# Reading a Binding Surface, One Mutant at a Time

Our target is a heavy-metal-associated domain-containing protein from Alphaproteobacteria.

Target sequence: MLHLEIANMSCGGCAHGVTNTIRAVAPQAAVEIQLAERKVTVRGAPDEAKVVEALKSTGFETSVSEALAE

Starting antibody Fv, heavy chain (HC) and light chain (LC), each numbered sequentially as shown: VH: EVQLVESGGGLVKPGGSLRLSCAASGFTISDVAMNWVRQAPGKGLEWVGRINSKGFKYPTDYAAPVKGRFTISRDDSKNTLYLQMNSLKSEDTAVYYCTTDGYDERTQEPIDYWGQGTLVTVSS VL: QSVLTQPPSVSGAPGQRVTISCTGSSSNIGRFFAVYWYQQLPGTAPKLIIYGNDLRASGVPDRFSASKSGPSASLAITGLQAEDEADYYCQSFGIGRRSISVFGTGTKVTVL

A model of the two together, with the target as the first chain:
Amino acid sequence: MLHLEIANMSCGGCAHGVTNTIRAVAPQAAVEIQLAERKVTVRGAPDEAKVVEALKSTGFETSVSEALAE
Amino acid sequence: EVQLVESGGGLVKPGGSLRLSCAASGFTISDVAMNWVRQAPGKGLEWVGRINSKGFKYPTDYAAPVKGRFTISRDDSKNTLYLQMNSLKSEDTAVYYCTTDGYDERTQEPIDYWGQGTLVTVSS
Amino acid sequence: QSVLTQPPSVSGAPGQRVTISCTGSSSNIGRFFAVYWYQQLPGTAPKLIIYGNDLRASGVPDRFSASKSGPSASLAITGLQAEDEADYYCQSFGIGRRSISVFGTGTKVTVL
């Protein structure tokens, strides 16, 4: 499970842009967005580094949050 | 029922001022960005500006033609959006809509509500 | 320039297919990753019909569809009906503070 913060995800349209960017490289991934917190959770991406790179290269200010273990 | 109701439009001379209000009911605006969009008679839609939600600390952005003359504010406790328009010009004549730009985390659908608009006429 | 170009008008007979293009520059649509489409019936506020490039809003019939490729987006209406006669606008959303919201120039759909 990949936990991201996207600092410049500031609107509903931007949230859908983030989702589209992730699914372009991980079409089967589940994406959950908490827009007000600028947080994104990605489940089922086979290459998490490729997801992060796609978001950054697109212009999203992306950082990986350290996930708390359950 | 969800509603956005704009008010405060009217006739004003060039150089004058008006203050528009947009009252929301049936939902709370606190977590969504709010926009003003205008439409001159017989013309297309033009984005005027945005004020984001509390979670973003309420930043504002404006289209170039109105920057420095228009000020967007919101009062989440009254569920109301405002547009202060100063130094009005004839090209500001339009129907002014308030809209939301939100995201429903449960359904992943946009929260995209529109009012019916209020007419501002700037004429000498 | 912060403008998305649409044809001023398109027309079709009932039952036909019409398409509406929405074209920006590489600096707007090429960087914008969510395109919305609005229908504006005469005398009413716009209504969202497509979001996220190709997803139909709730209650919108499946004869409305959309796509995006690079700096271009397209709305298609199949099975054209009299009630589809309206103005249609694309809207794109940018990334970052400078990349806010841009509407297309609008397209009048006429049903013959």

Every structure and every binding outcome in this talk was computed, not measured, so take each effect as a prediction.

## Around the target's Gly13, His16 and Asn20

We began with a double mutant of the starting design: LC tyrosine 36 to tryptophan and LC glycine 52 to proline. Tyr36 rested on the target's Gly13, and its side chain hydrogen-bonded to that residue's backbone and to the target's His16. Gly52 only grazed the target's His16 and Asn20. The mutant was predicted to bind about as well as the start, which stayed the running best. Trp36 kept its contact with Gly13 but lost both hydrogen bonds, while Pro52 settled against His16. Perhaps the new contact offset the lost ones; the pair cannot tell us.

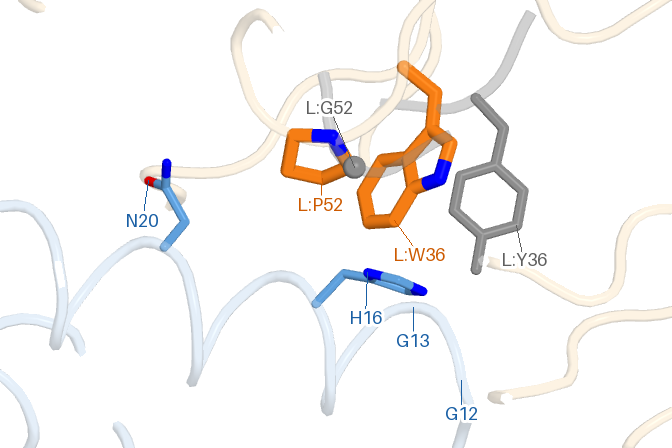
Close-up of LC tyrosine 36 to tryptophan and LC glycine 52 to proline, old side chains gray, new ones orange and the target's Gly12, Gly13, His16 and Asn20 blue. Each close-up shows one of several predicted models, with close polar atoms joined by dashes; the text goes by what most predictions agree on, which may be fewer bonds.

Next came three mutations at once: HC valine 32 to tyrosine, LC glycine 30 to arginine and LC phenylalanine 33 to alanine. Val32 and Gly30 had no lasting contact with the target. Phe33 lay against the target's Thr58, and its backbone hydrogen-bonded to the target's Asn20. This mutant was predicted to bind better and became the running best. Ala33 now touched the target's Phe60, Arg30 came loosely near Ser57, and Tyr32 still made no lasting contact. Those modest changes don't explain the gain, and nothing here says which mutation earned it.

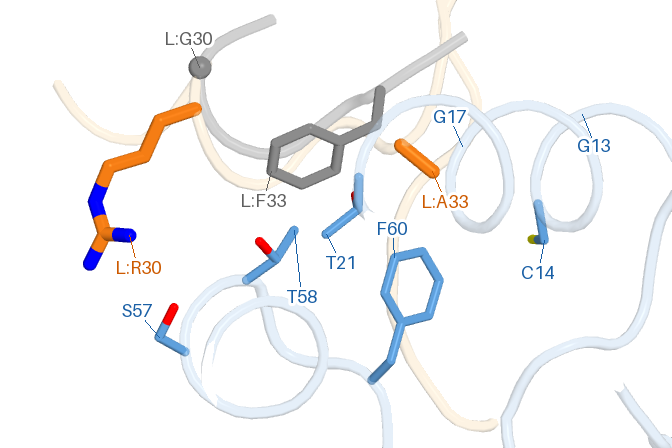
Close-up of LC phenylalanine 33 to alanine and LC glycine 30 to arginine, with the target's Gly13, Cys14, Gly17, Thr21, Ser57, Thr58 and Phe60.

On that background, HC proline 110 went to histidine and LC glycine 52 to serine. Pro110 sat against the target's His16; the backbone of Gly52 hydrogen-bonded to the target's Asn20. The double mutant was predicted to bind worse and was set aside. Ser52 actually looked busy, touching His16 and hydrogen-bonding to Asn20, whereas His110 had only a faint contact with His16. Losing the proline's nonpolar contact may have cost more than the serine gained, though the two were never separated.

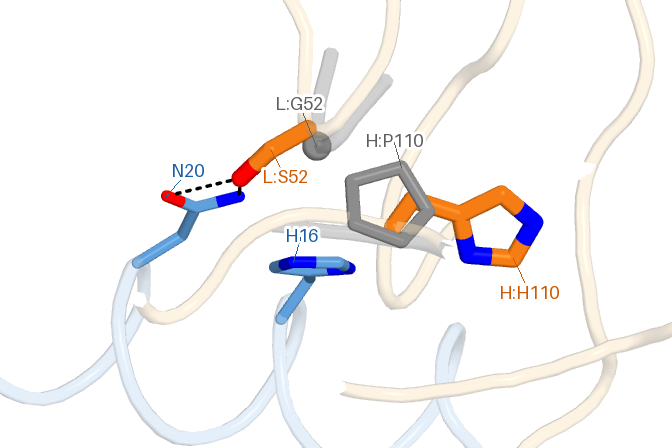
Close-up of LC glycine 52 to serine and HC proline 110 to histidine, with the target's His16 and Asn20.

## From the target's Gln34 to Ala36, and back to His16

A single mutation followed: HC glutamate 105 to aspartate. Glu105 lay along the target's Gln34, and its side chain hydrogen-bonded to the backbone of the target's Leu35. The prediction was no real change, so the running best stayed put. Asp105 kept both contacts, with its negative charge close to that of the target's Glu37. The likely reason is simple: aspartate is a shorter side chain with the same charge.

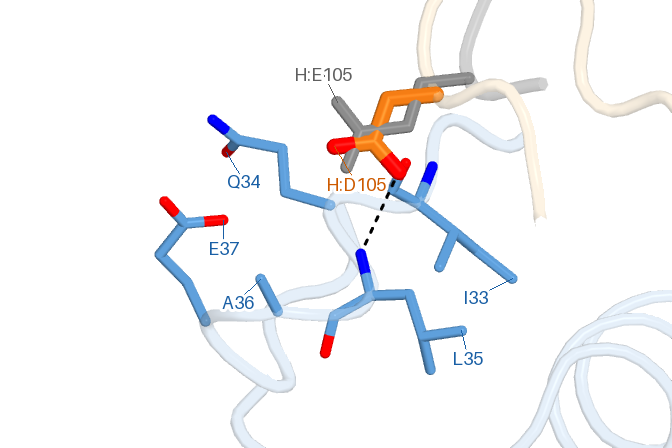
Close-up of HC glutamate 105 to aspartate, with the target's Ile33, Gln34, Leu35, Ala36 and Glu37.

Then two light-chain tyrosines changed together: LC tyrosine 36 to isoleucine and LC tyrosine 51 to glutamine. Tyr36 still had its contact with the target's Gly13 and its hydrogen bonds to Gly13's backbone and to His16; Tyr51 lay against that same His16. The mutant was predicted to bind far worse, and it was dropped. Both new side chains made only glancing contacts, and HC Tyr103 and the backbone of HC Gln108 lost their hold on His16 too. Two aromatic rings had gone, and isoleucine cannot replace tyrosine's hydrogen bonds, which may be why.

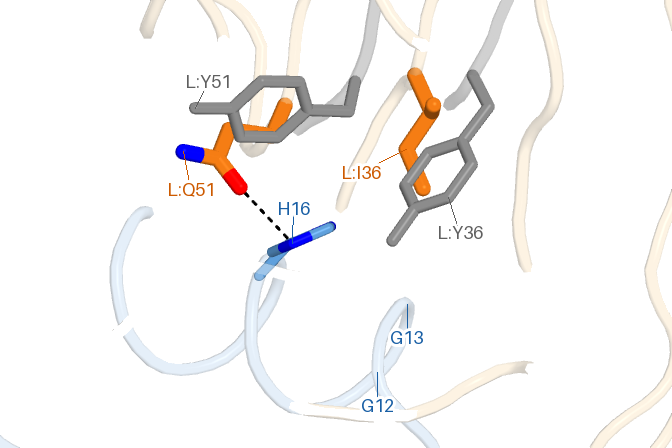
Close-up of LC tyrosine 36 to isoleucine and LC tyrosine 51 to glutamine, with the target's Gly12, Gly13 and His16.

HC glycine 55 to alanine was about as small as a mutation gets. In the running best, Gly55 had no lasting contact with the target. The alanine mutant was predicted to bind better, and it became the running best. Ala55 now rested on the target's Ala36. A methyl group meeting another small nonpolar side chain is a plausible source of the gain.

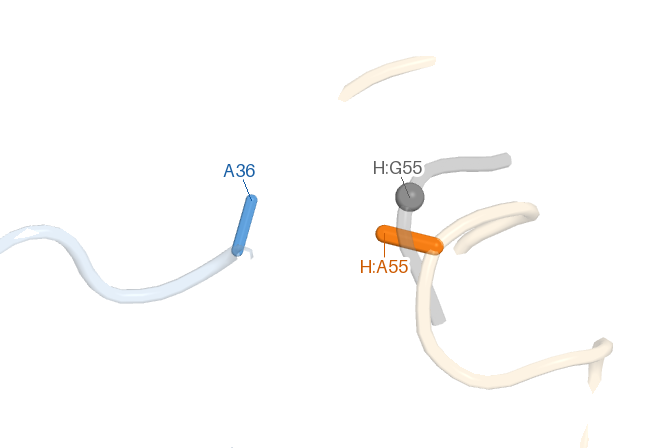
Close-up of HC glycine 55 to alanine, with the target's Ala36.

With Ala55 in place, LC tyrosine 51 was tested alone, this time to threonine. Tyr51 was still lying against the target's His16. The result was a mutant predicted to bind far worse, and the running best held. Thr51 did touch His16, but elsewhere HC Phe56 lost the target's Leu35 and Ala36, and the backbone of HC Gln108 lost its hydrogen bond to His16. I infer that a small, non-aromatic side chain was a poor substitute for the ring.

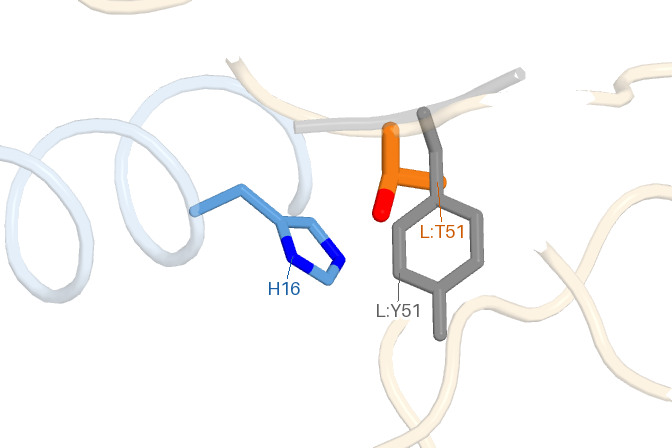
Close-up of LC tyrosine 51 to threonine, with the target's His16.

## The target's Phe60 side and Arg38 side

The next mutant carried three light-chain mutations: tyrosine 36 to tryptophan, isoleucine 95 to lysine and serine 99 to aspartate. Tyr36 had its usual contacts with the target's Gly13 and His16. Ile95 lay against the target's Gly59 and Phe60, and Ser99 merely brushed the target's Ser10. This one was predicted to bind far worse, and was not kept. Asp99 gained a hydrogen bond to Ser10, but Trp36 kept only packing, and Lys95 left Gly59 and Phe60 for Thr58. Swapping a nonpolar side chain for a charged one beside a phenylalanine is a reasonable suspect, but only a suspect among three.

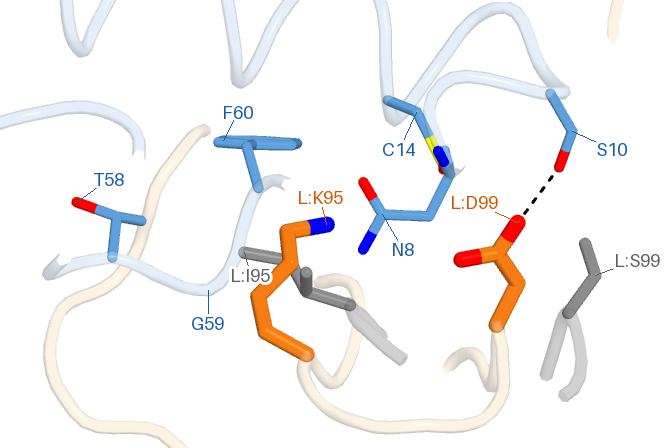
Close-up of LC isoleucine 95 to lysine and LC serine 99 to aspartate, with the target's Asn8, Ser10, Cys14, Thr58, Gly59 and Phe60.

Across the interface, HC asparagine 52 went to aspartate and HC phenylalanine 56 to tyrosine. The side chain of Asn52 hydrogen-bonded to the backbone of the target's Ser10. Phe56 covered the target's Ser10, Leu35, Ala36 and Arg38. The pair was predicted to bind worse, so the running best stood. On paper the new contacts looked attractive: Asp52 formed a salt bridge with Arg38, and Tyr56 hydrogen-bonded to Arg38 and to Ala36's backbone. Yet Tyr56 now packed only against Arg38, and HC Ala55 lost Ala36. The polar gains may not have repaid the lost nonpolar contact.

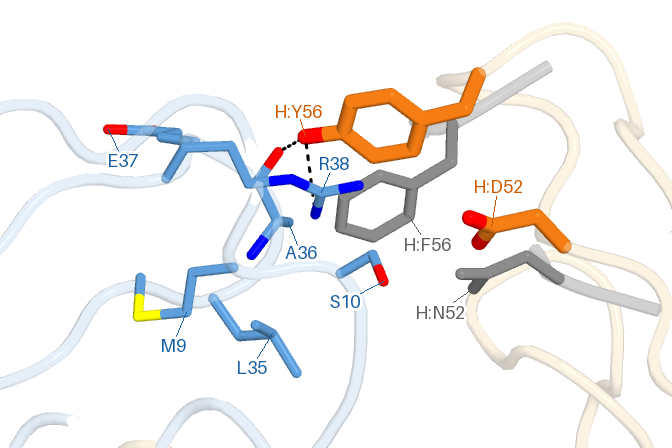
Close-up of HC phenylalanine 56 to tyrosine and HC asparagine 52 to aspartate, with the target's Met9, Ser10, Leu35, Ala36, Glu37 and Arg38.

Another triple mutant combined HC proline 110 to leucine, LC alanine 33 to phenylalanine and LC glycine 52 to histidine. Pro110 was against the target's His16, and Gly52's backbone hydrogen-bonded to Asn20. Ala33 loosely neighbored the target's Gly13, Cys14, Gly17, Asn20 and Phe60. The mutant was predicted to bind far worse and was discarded. The model never settled on a reliable placement, so its new contacts can't be read. Much larger side chains at LC 33 and 52 may have crowded the site, but the three mutations remain entangled.

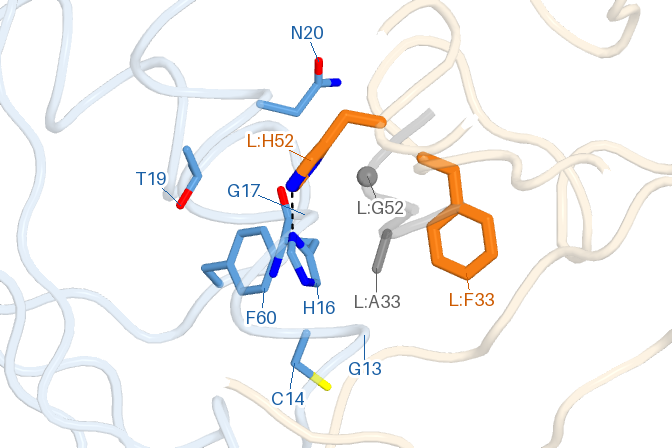
Close-up of LC glycine 52 to histidine and LC alanine 33 to phenylalanine, with the target's Gly13, Cys14, His16, Gly17, Thr19, Asn20 and Phe60.

## The target's Glu37, His16 and the central pocket

HC glutamate 105 to aspartate then came back, now alongside Ala55. Glu105 touched the target's Gln34, hydrogen-bonded to Leu35's backbone and sat near the like-charged Glu37. Again the mutant was predicted to bind about equally well, and the running best was unchanged. Asp105 reproduced all three features, consistent with its matching charge.

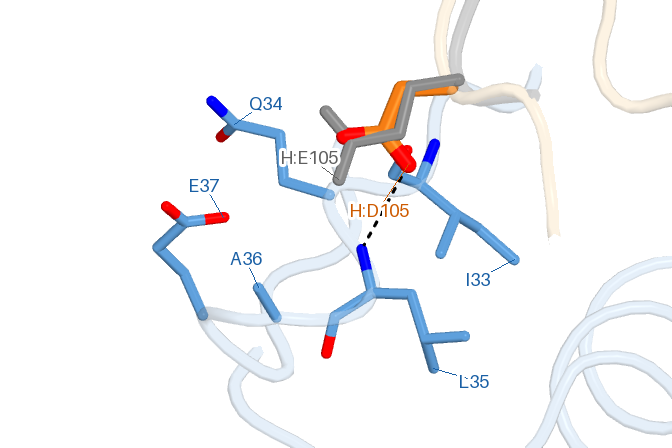
Close-up of HC glutamate 105 to aspartate on the later background, with the target's Ile33, Gln34, Leu35, Ala36 and Glu37.

LC tyrosine 51 was also revisited, to alanine. Tyr51 was, as before, against the target's His16. This mutant was predicted to bind far worse, and we moved on without it. Ala51 still touched His16, and its backbone even hydrogen-bonded there, but HC Tyr103 lost His16 and HC Gln108 lost its hydrogen bonds to His16 and to Val31's backbone. A methyl group probably covers too little of the histidine.

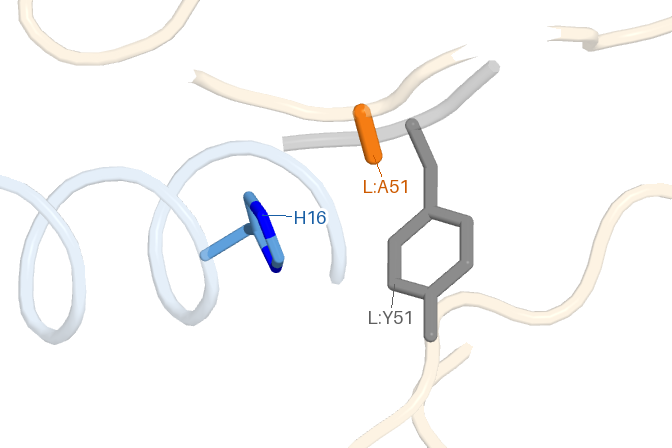
Close-up of LC tyrosine 51 to alanine, with the target's His16.

Two aromatic positions moved next: HC phenylalanine 56 to tyrosine and LC tyrosine 36 to phenylalanine. Phe56 spanned the target's Ser10, Leu35, Ala36 and Arg38; Tyr36 held Gly13 and His16 by packing and hydrogen bonds. The mutant was predicted to bind worse and was not carried forward. Tyr56 hydrogen-bonded to the backbones of Met9 and Leu35. Phe36 kept its packing, but without a hydroxyl it could make no side-chain hydrogen bonds, a likely part of the cost.

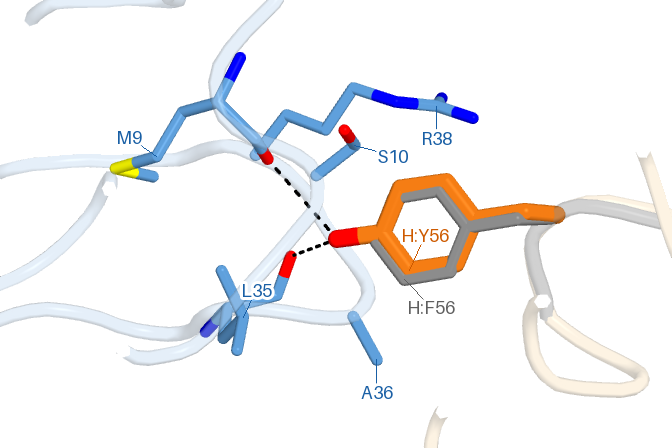
Close-up of HC phenylalanine 56 to tyrosine, with the target's Met9, Ser10, Leu35, Ala36 and Arg38.

HC glutamate 105 to aspartate appeared once more, paired with LC glycine 94 to leucine. Glu105 had its familiar contacts with the target's Gln34 and Leu35; Gly94 just reached Cys14. The pair was predicted to bind better and became the running best. Asp105 kept its contacts, and Leu94 still only skimmed Cys14. Since aspartate alone had twice changed nothing, the gain points toward Leu94 or the combination, but the contacts don't explain it.

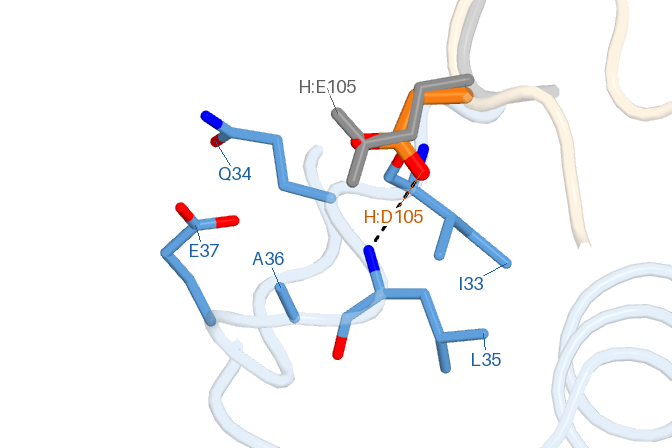
Close-up of HC glutamate 105 to aspartate in the pair with LC glycine 94 to leucine, with the target's Ile33, Gln34, Leu35, Ala36 and Glu37.

Finally, HC tyrosine 103 went to tryptophan and LC asparagine 53 to arginine. Tyr103 filled a pocket of the target's Gly12, Ala15, His16, Ile33 and Leu35, while Asn53 lightly touched Asn20. The mutant was predicted to bind far worse, leaving the running best in place. Trp103 touched the same five residues, and Arg53 touched nothing lasting. However, HC Gln108 lost both its hydrogen bonds, and LC Tyr36 lost its bond to His16. Tryptophan's extra size may have disturbed these neighbors, though Arg53 cannot be excluded.

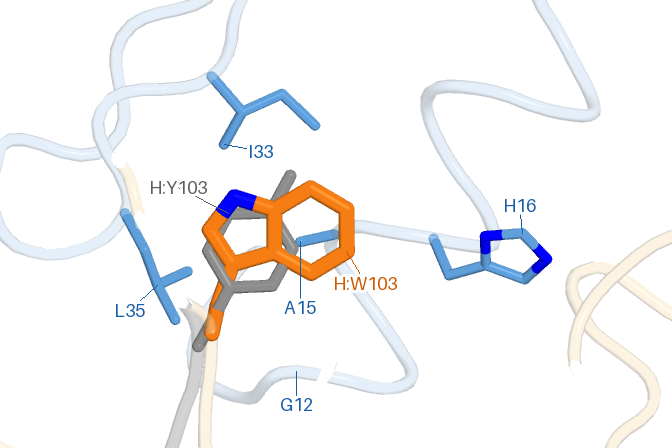
Close-up of HC tyrosine 103 to tryptophan, with the target's Gly12, Ala15, His16, Ile33 and Leu35.

The overall best was therefore the Asp105 and Leu94 mutant, which also carried HC Tyr32 and Ala55 and LC Arg30 and Ala33. It was predicted to bind far better than the start.

Final design, HC and LC: VH: EVQLVESGGGLVKPGGSLRLSCAASGFTISDYAMNWVRQAPGKGLEWVGRINSKAFKYPTDYAAPVKGRFTISRDDSKNTLYLQMNSLKSEDTAVYYCTTDGYDDRTQEPIDYWGQGTLVTVSS VL: QSVLTQPPSVSGAPGQRVTISCTGSSSNIRRFAAVYWYQQLPGTAPKLIIYGNDLRASGVPDRFSASKSGPSASLAITGLQAEDEADYYCQSFLIGRRSISVFGTGTKVTVL

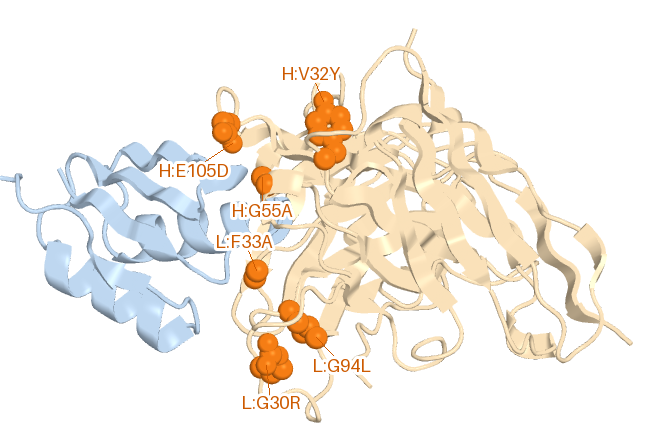
The whole final complex, target pale blue and binder pale orange, with the side chains that differ from the start shown as orange spheres.

## What this target wants from a binder

The predictions favor, above all, an aromatic grip on the target's His16. LC Tyr51 is the clearest case: threonine and alanine, each tested alone, were both predicted to be far worse. LC Tyr36 adds hydrogen bonds as well as packing, and its replacements never improved a design, though they always came with other mutations. HC Tyr103 fills the neighboring pocket, and tryptophan there looked risky in its one pairing. HC Gln108 was never mutated, but its hydrogen bonds often lapsed in the weaker predictions, so it seems worth protecting.

Around the target's Leu35 and Ala36, the predictions favor nonpolar contact: alanine at HC 55, which was tested alone, and phenylalanine at HC 56, where tyrosine twice joined a losing pair. HC 105 accepts either acid; no other type was tried. At HC 110, keep proline, since both replacements sat in losing combinations.

On the light chain, small residues at 33 and 52 look safer than bulky ones, and a nonpolar residue at 95 looks safer than lysine, all with the doubt that shared mutations bring. Leucine at 94 is promising but unexplained. And be wary of trading nonpolar cover for a new hydrogen bond or salt bridge: here, that exchange was never predicted to pay.